# Fitting an antibody to a Streptomyces purine catabolism regulator

The target is a purine catabolism regulatory protein from Streptomyces, or possibly one domain of it. The binder is an antibody Fv, made of heavy and light variable domains. Every structure and binding outcome here is a computer prediction, with nothing measured.

Target sequence: MADLVRSVLVPLQQARGGAQPLLETLTAYFDSGCVAAEAARRLSLSVRAFTYRLERIQHLTGANPADPVHRYTLQTAVIGARLLDWPAKTL

Starting antibody: VH: QVQLQQPGADLVRPGVSVKLSCKASGYTDTNYYINWVKQRPGQGLEWIGMIDPEDGKTRLSQKFKDKATLTVDKSSSTAYMQLSSPTSEDSAVYYCARMDMLTGGMYYWGQGTLVTVSA VL: DIVLTQSPASLTVSLGQRATISCRASKSLTEGWRRSLEWYQQKPGQPPKLLIYRVSNLESGIPARFSGSGSRTDFTLTINPVEADDVATYYCQQHYEYPITFGGGTKLEIK

Predicted structure:
């Protein structure tokens, strides 16, 4: 679990504000069934702001959250991050 | 270097609408909101609203829905706030501030425009 | 609207001491990874300056003697040790939901 989080999600720490805003974005995206408009609404963001965050995630991780294969890896890593209390706790 | 340029002062007659400007420079991306914040002398900060400079969509505080109109001119990277029917209650410093879409923090602030509504 | 209640309204401390400023929200500002509270410093004649974002994250260029903490509805800005340059008014701000709101401010003075 820790190795998956390290390889997939640690690159998000390079973003302004660290990894947490982008983990929040991924969680809302997956919890909404990958419907950007619903995820944006849950986070009190415009769809444009939410889409910008998804683009930042793809840039930093190399994985497109909207691509089914990449999505599986990202979802599994996000679950792992929640279970490990990352990034609040170090890996 | 990102900067938000505001005129230092504007003297306004009661009832004559005034349009305040906030010119962005230093970088031209649009992944931020321009917020407007009011501060009367010796008072706290009061959020007026915000505008997305890419698509011009706005969100206003209910208190200001009939007082303020937010617009943007993308070609000049300038945001505007129009105050309708100014009264002495509108005499204040008006700040524009750039709010980051990743964190929600207002990282860059203009120096503010002091609006004085003459008697 | 989410109301942010700051206390105290003014605070006088000696140089080198700890200053603690409270911000209480009428609704929880933390859920999951959401941390929708910021702290700003404002000196007379100047615009506000971001100190702390997302409850506890120190903005670049801000001295480490500033720190933020808290969760749910109770948040704290701590300045330790207080220096002469810290004379200012401090505001908390939430963006958990619209409209964005600010606390009423806490004025810090040195005795």
């Amino acid at each position: 679990m820790a190795d998956l989080v390290r390889s997939v999600l640690v690159p998000l720490q390079q973003a302004r504000g660290g990894a947490q805003p982008l983990l929040e974005t991924l969680t809302a995206y997956f919890d909404s069934g990958c419907v950007a408009a619903e995820a944006a609404r849950r986070l009190s963001l415009s769809v444009r702001a939410f889409t910008y965050r998804l683009e930042r995630i793809q840039h930093l991780t190399g994985a497109n959250p909207a691509d089914p294969v990449h999505r599986y890896t990202l979802q599994t890593a996000v679950i792992g991050a929640r279970l490990l209390d990352w990034p609040a706790k170090t890996l | 270097q990102v900067q938000l340029q505001q005129p230092g002062a504007d003297l306004v007659r009661p009832g004559v609408s005034v349009k305040l400007s906030c010119k962005a420079s230093g970088y031209t991306d649009t992944n931020y909101y321009i917020n407007w914040v009011k501060q009367r002398p010796g008072q706290g900060l009061e959020w007026i609203g915000m505008i997305d400079p890419e698509d011009g969509k706005t969100r206003l505080s209910q208190k200001f829905k009939d007082k303020a109109t937010l617009t943007v001119d993308k070609s000049s990277s300038t945001a505007y706030m129009q105050l309708s029917s100014p009264t002495s209650e509108d005499s204040a410093v008006y700040y524009c501030a750039r709010m980051d879409m990743l964190t929600g923090g207002m990282y860059y602030w203009g120096q503010g425009t002091l609006v004085t509504v003459s008697a | 609207d989410i109301v942010l209640t700051q206390s105290p309204a003014s605070l006088t401390v000696s140089l080198g001491q700890r200053a603690t400023i409270s911000c209480r929200a009428s609704k929880s500002l933390t859920e999951g990874w959401r941390r929708s509270l910021e702290w700003y410093q404002q000196k007379p004649g100047q615009p506000p300056k971001l100190l702390i974002y997302r409850v506890s994250n120190l903005e670049s260029g801000i001295p480490a003697r500033f720190s933020g903490s808290g969760s749910r509805t109770d948040f704290t800005l701590t300045i330790n040790p207080v220096e002469a340059d810290d004379v200012a008014t401090y505001y908390c701000q939430q963006h958990y939901e619209y409209p964005i709101t600010f606390g009423g401010g806490t004025k810090l003075e040195i005795k």

The site is mostly helical, with loops at A15–G17, S44–S46 and W86–P87. It offers several arginines, the acidic E24 and hydrophobic residues such as L23, Y52 and V78. Antibody residues carry H: for heavy or L: for light, and target residues have no prefix. Numbers run sequentially along each chain rather than following an antibody scheme.

At the start, the heavy chain's binding loops (CDRs) meet R16 and the stretch from S46 to R53. The light chain covers G17, Q20–E24, R42–S44, V78 and R82. Each mutant is built from the running best and compared with it.

## 1. H:N31L, H:D52E, H:L102W and L:W33A

Problem: What happens when H:N31L, H:D52E and H:L102W, one in each heavy CDR, are combined with L:W33A in CDR-L1?

Solution: Predicted binding is far weaker, and the starting design stays the running best. The mutant has no reliable placement, so only the old contacts are known. H:N31 and H:L102 rest against Y52, H:D52 forms a salt bridge with R48, and L:W33 lies against Q20, L23, E24, V78 and R82. Alanine cannot cover that surface, and tryptophan may crowd Y52, but no single change can be blamed.

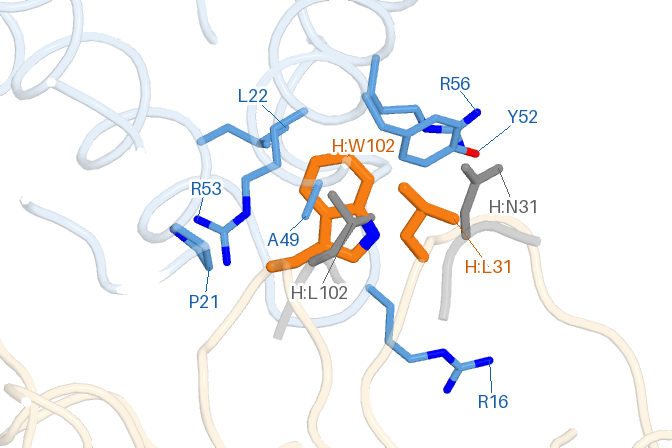
H:L102W and H:N31L near R16, Y52 and R53, with old side chains in gray, new ones in orange and target residues in blue. These views use one predicted model apiece and draw its polar contacts as dashes; only those that persist from model to model count as bonds in the text.

## 2. H:L102G and L:Y98N

Problem: How does the antibody fare with H:L102G in CDR-H3 and L:Y98N in CDR-L3?

Solution: This pair weakens predicted binding and is dropped. Glycine keeps the backbone hydrogen bond to R53 but loses leucine's packing on Y52, while L:N98 only grazes S44, where tyrosine had packed. Nearby, H:T103 slips off R16. New packing of H:Y33 on S46 and L:R54 on Q20 apparently falls short of compensating. Losing the leucine is a plausible cause, though this mutant cannot separate the changes.

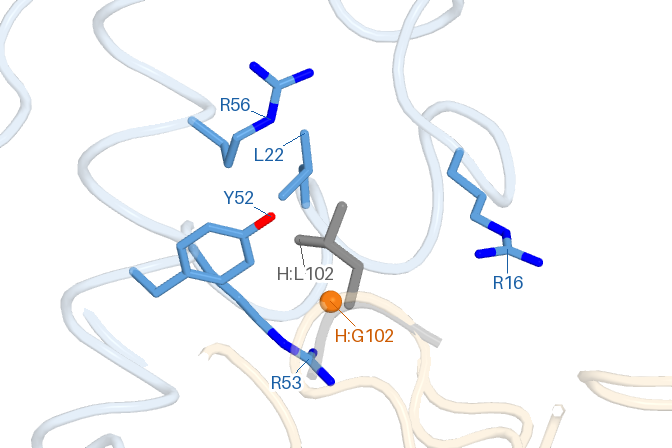
H:L102G with R16, L22, Y52, R53 and R56.

## 3. L:R34H

Problem: What does L:R34H do in CDR-L1?

Solution: The mutant is predicted to bind more weakly, so arginine stays. L:R34 packs against E24 and L43, and hydrogen-bonds through its own backbone to E24 and through its side chain to the backbone of R42. Histidine keeps the E24 contacts and adds a hydrogen bond there, but lets go of R42 and L43, probably because it is shorter. Elsewhere, L:Y53 gains a hydrogen bond to G17 and L:R54 loses one to Q20.

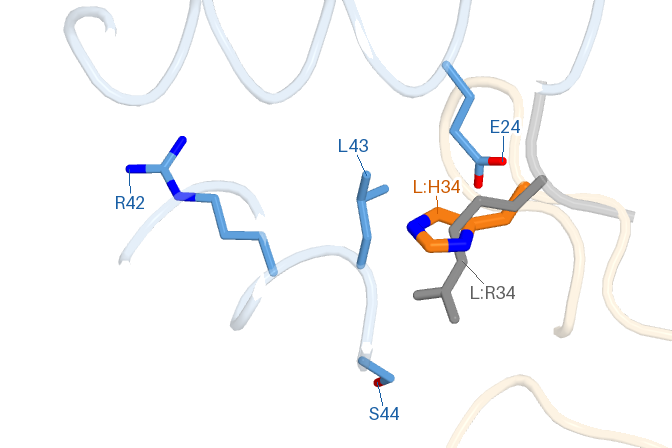
L:R34H beside E24, R42, L43 and S44.

## 4. H:M101E, H:T103H, L:W33F and L:R54V

Problem: What follows from H:M101E and H:T103H in CDR-H3, together with L:W33F in CDR-L1 and L:R54V in CDR-L2?

Solution: Predicted binding falls sharply, and the set is discarded. No dependable complex emerges. In the running best, H:M101 lies against A49 and Y52, H:T103 touches R16, and L:R54 engages Q20, P21 and E24. Glutamate puts a charge at a largely nonpolar contact, valine cannot form a salt bridge, and phenylalanine shrinks the broad ring of L:W33. Any of these could contribute.

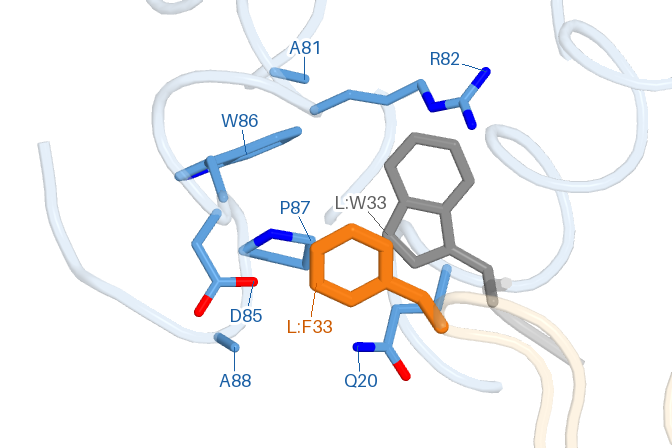
L:W33F, overlaid on the earlier design's pose, with Q20, A81, R82, W86 and P87.

## 5. L:R54Q

Problem: What is the effect of L:R54Q alone in CDR-L2?

Solution: Predicted binding is about the same, and the running best stands. Glutamine still packs on P21 but gives up the salt bridge to E24 and the hydrogen bond to Q20. L:R34 also releases R42 and L43, and L:Y96 loses its bond to S44. Meanwhile L:W33 gains a hydrogen bond to T27 and packing against W86 and P87. The salt bridge seems dispensable, perhaps because the tryptophan's new contacts offset the losses.

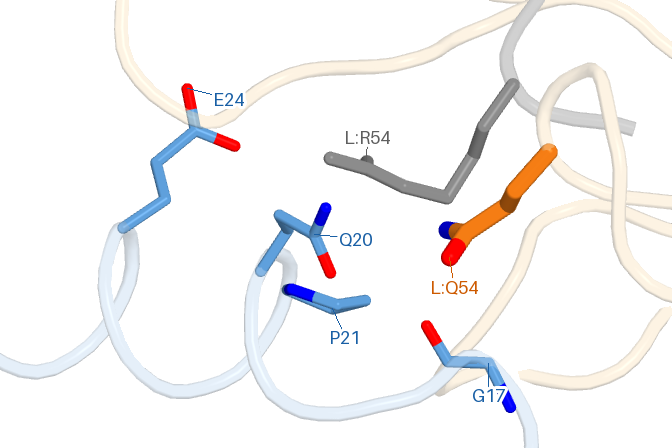
L:R54Q with G17, Q20, P21 and E24.

## 6. H:E54F, H:L102P, L:R35K and L:Y96N

Problem: How do H:E54F in CDR-H2, H:L102P in CDR-H3, L:R35K in CDR-L1 and L:Y96N in CDR-L3 act together?

Solution: The result is much weaker predicted binding, and none is kept. The mutant's position on the target is uncertain. Beforehand, H:E54 packs on R48, L:R35 brushes Q20 and E24, and the backbones of L:Y96 and H:L102 bond to S44 and R53 respectively. Proline restricts the backbone and could distort CDR-H3 where it meets R53, although the other changes remain suspects.

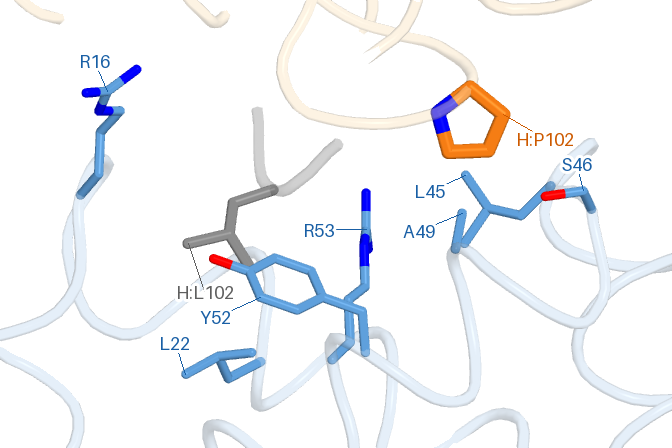
H:L102P, overlaid on the earlier design's pose, near L22, A49, Y52 and R53.

## 7. L:R34K

Problem: What happens with L:R34K, which keeps the positive charge in CDR-L1?

Solution: Lysine gives weaker predicted binding, so arginine is retained. L:K34 still packs against E24, but the hydrogen bonds to E24 and R42 and the packing on L43 are gone. Charge alone appears insufficient. Taken with histidine, this suggests that arginine's length and flat, hydrogen-bonding tip suit the space between E24 and L43.

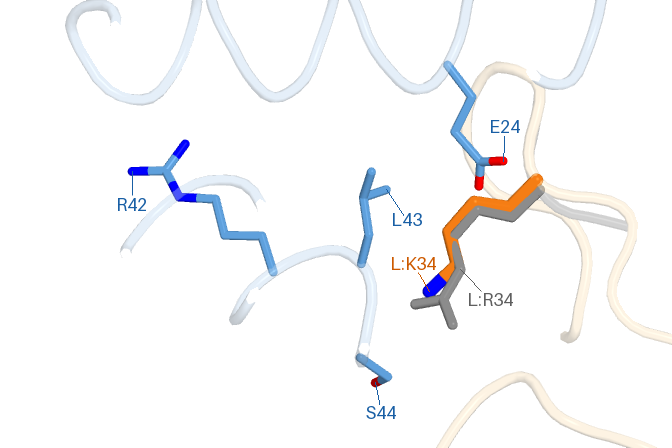
L:R34K beside E24, R42, L43 and S44.

## 8. L:Y53A

Problem: What does L:Y53A do in the framework next to CDR-L2?

Solution: Predicted binding hardly moves, and the change is not adopted. Tyrosine rests on G17, whereas alanine makes no lasting contact. Its neighbor L:R54 loses the hydrogen bond to Q20 and comes close to the like-charged R53. The ring's contact with G17 therefore seems to contribute little.

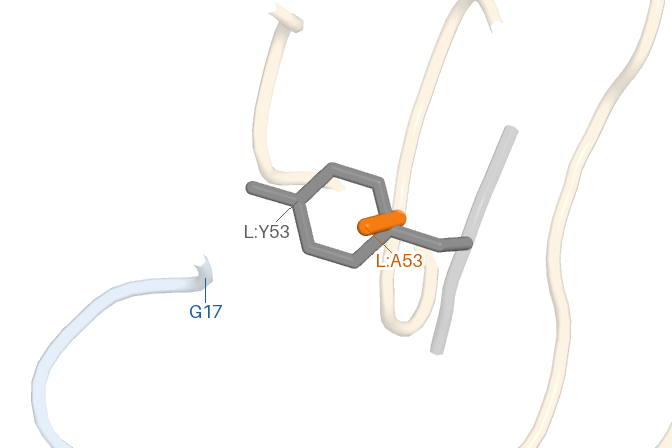
L:Y53A next to G17.

## 9. H:Y32F and L:Y98H

Problem: What comes of pairing H:Y32F in CDR-H1 with L:Y98H in CDR-L3?

Solution: Predicted binding is stronger, and this mutant becomes the running best. Either ring at H:32 only skims R48, and L:H98 touches S44 less than tyrosine does. Elsewhere, H:L102 gains packing on P21 while L:R54 loses its hydrogen bond to Q20. These contacts do not clearly explain the gain, and neither change can take the credit alone.

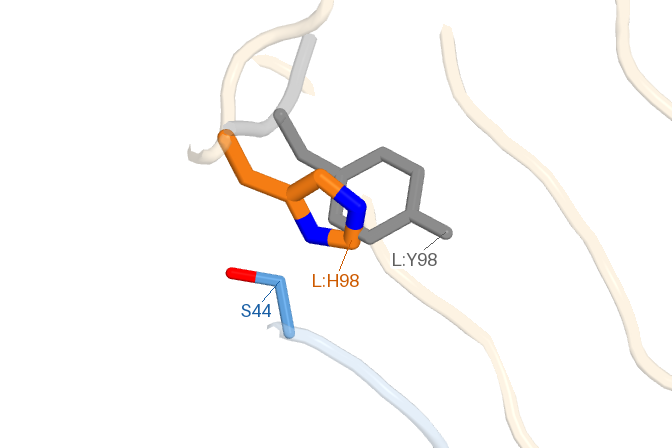
L:Y98H next to S44.

## 10. H:D55E

Problem: What is the effect of H:D55E in CDR-H2?

Solution: There is no clear difference in predicted binding, so aspartate stays. The longer glutamate packs against R48, which aspartate only just reaches, but forms no salt bridge. R48 already pairs with H:D52, so closer contact from another acid may have little to add.

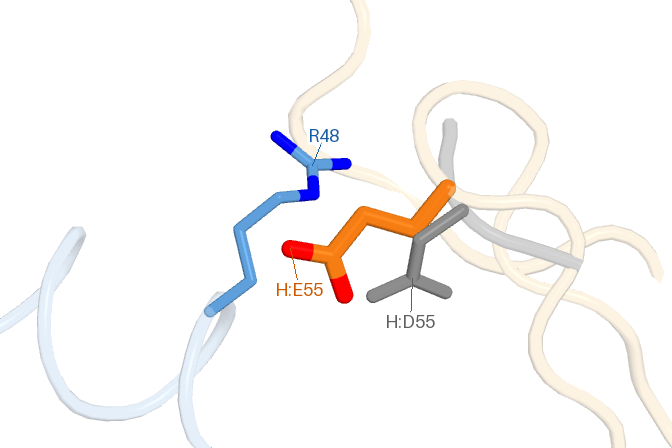
H:D55E next to R48.

## 11. H:M101A, H:Y107L, L:R34S and L:R54L

Problem: How does the design respond to H:M101A and H:Y107L in CDR-H3, plus L:R34S in CDR-L1 and L:R54L in CDR-L2?

Solution: Binding is predicted to be weaker, and the running best holds. H:A101 keeps the backbone bond to R53 but loses methionine's packing on R48, A49 and Y52. L:S34 leaves L43 and scarcely meets E24. L:L54 packs on G17 and P21 without the E24 salt bridge, and H:107 remains marginal at R16.

CDR-H1 also loses contacts with R48, A49 and Y52, while the light chain gains some at R16 and Q20. The loss of L:R34 fits the earlier single changes, and the missing methionine may add to it.

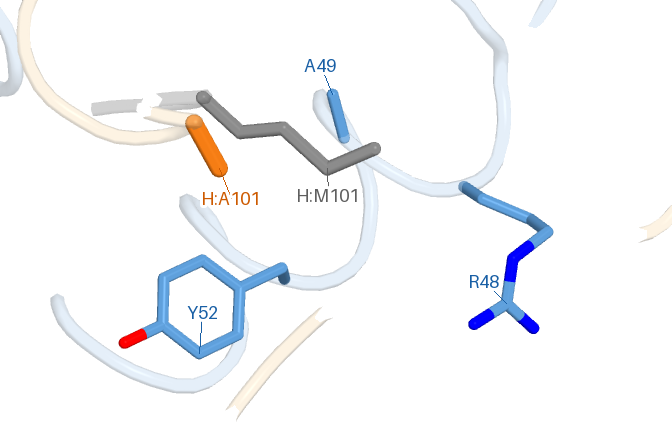
H:M101A with R48, A49 and Y52.

## 12. H:N31D and H:T103D

Problem: What happens when H:N31D in CDR-H1 and H:T103D in CDR-H3 both introduce aspartate?

Solution: Predicted binding becomes far weaker, and both are rejected. H:D31 packs on Y52 just as asparagine does. H:D103 loses threonine's packing on R16 and only grazes R16, G17 and R53, while H:L102 leaves P21. Neither acid forms a salt bridge despite the nearby arginines. Partly burying unpaired charges could be costly, though the contact shifts look modest for so large a drop.

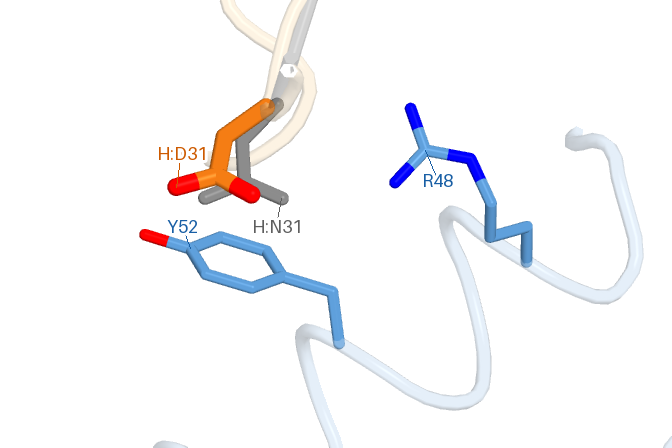
H:N31D with R48 and Y52.

## 13. H:G104S

Problem: What does H:G104S do in CDR-H3?

Solution: Serine makes predicted binding stronger and joins the running best. Glycine has no stable contact with the target, whereas serine hydrogen-bonds to R53, which the backbones of H:M101 and H:L102 already engage. H:L102 loses its packing on P21. The gain belongs to this single change and may come from the new bond or from a less flexible loop.

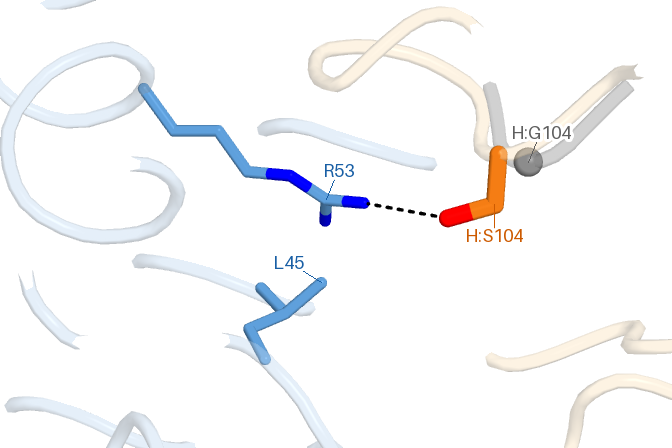
H:G104S with L45 and R53.

## 14. H:D52S, H:S104Y, L:W33R and L:R35K

Problem: What results from H:D52S in CDR-H2 and H:S104Y in CDR-H3, alongside L:W33R and L:R35K in CDR-L1?

Solution: The mutant is far weaker in predicted binding and is set aside. It finds no trustworthy pose. In the running best, H:D52 pairs with R48, H:S104 bonds to R53 and L:R35 bonds to Q20. L:W33 packs against Q20, L23, V78, A81, R82 and P87 and bonds to the backbone of W86. Arginine seems ill suited to that largely hydrophobic patch beside R82, but its effect is mixed with the rest.

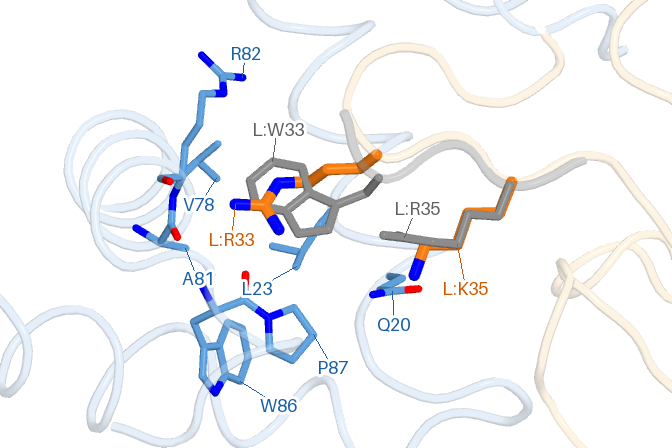
L:W33R and L:R35K, overlaid on the earlier design's pose, with Q20, L23, V78, R82 and W86.

## 15. H:T30D, H:F32Y, L:S56T and L:H95N

Problem: How do H:T30D and the reversion H:F32Y in CDR-H1 fare with L:S56T in CDR-L2 and L:H95N in CDR-L3?

Solution: Together they strengthen predicted binding, and all are carried forward. H:D30 keeps threonine's backbone bond to R48, H:Y32 still only skims R48, and neither light-chain position holds a contact before or after.

The differences arise elsewhere. H:R59 bonds to the backbone of S44, L:Y53 bonds to that of G17, and H:L102 regains P21. H:Y33 loses packing on S46, and H:D100 loses its salt bridge with R16. The gain may be indirect and cannot be assigned to one change.

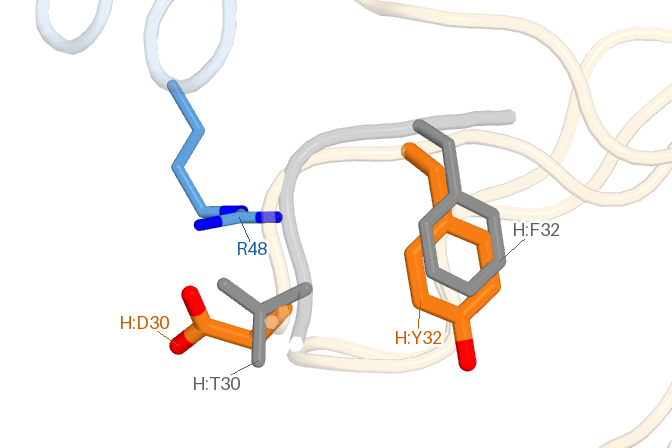
H:T30D and H:F32Y near R48.

## 16. H:L102A and H:S104Y

Problem: What happens when CDR-H3 receives both H:L102A and H:S104Y?

Solution: Much weaker binding is predicted, so the running best is unchanged. The mutant cannot be placed with confidence. Before the changes, H:L102 packs against R16, P21 and L22 and bonds to R53 through its backbone, while H:S104 now only brushes R53. Alanine may leave a gap and tyrosine may crowd the loop, and either could account for the loss.

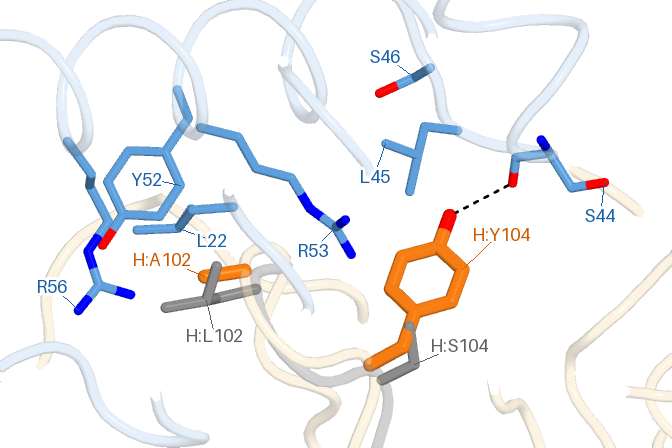
H:L102A and H:S104Y with L22, L45, Y52 and R53.

## What does this target want from a binder?

The overall best is mutant 15, which differs from the start by H:T30D, H:G104S, L:S56T, L:H95N and L:Y98H. Its predicted binding is far stronger than the starting design's, and its interface is modelled with confidence.

Final antibody: VH: QVQLQQPGADLVRPGVSVKLSCKASGYTDDNYYINWVKQRPGQGLEWIGMIDPEDGKTRLSQKFKDKATLTVDKSSSTAYMQLSSPTSEDSAVYYCARMDMLTSGMYYWGQGTLVTVSA VL: DIVLTQSPASLTVSLGQRATISCRASKSLTEGWRRSLEWYQQKPGQPPKLLIYRVTNLESGIPARFSGSGSRTDFTLTINPVEADDVATYYCQQNYEHPITFGGGTKLEIK

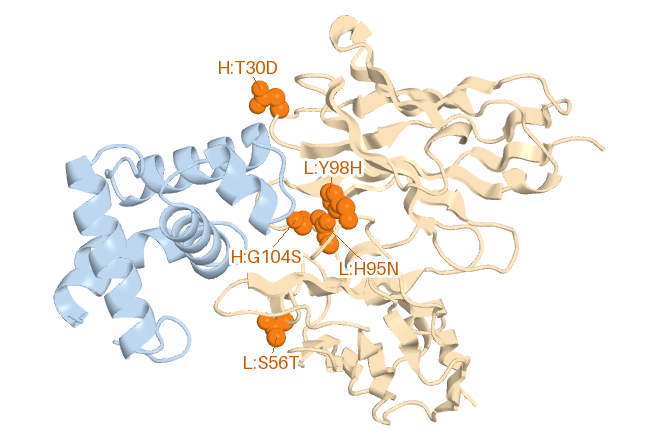
The whole final complex, with the target in pale blue, the binder in pale orange and side chains that differ from the start as orange spheres.

The clearest preferences in the predictions come from single changes. They favor arginine at L:34, spanning E24, R42 and L43, over histidine or lysine. They also favor serine over glycine at H:104 near R53, although its hydrogen bond does not persist in the final model.

The predictions also favor keeping the large hydrophobic side chains: L:W33 against L23, V78 and A81, H:M101 against A49 and Y52, and H:L102 against P21 and L22. Around them, the acidic H:D52 pairs with R48, CDR-H3's backbone holds R53, and H:Y33, H:R59 and L:Y96 hydrogen-bond to the S44–S46 loop. Every mutant replacing L:W33, H:M101, H:L102 or H:D52 has weaker predicted binding, but always with other changes present.

Alanine at L:53, glutamine at L:54 and glutamate at H:55 are each tolerated without benefit. The predictions argue against shrinking the hydrophobic anchors, against mutants with tyrosine at H:104, and against adding aspartates at H:31 and H:103 together, where neither pairs with the target's nearby arginines.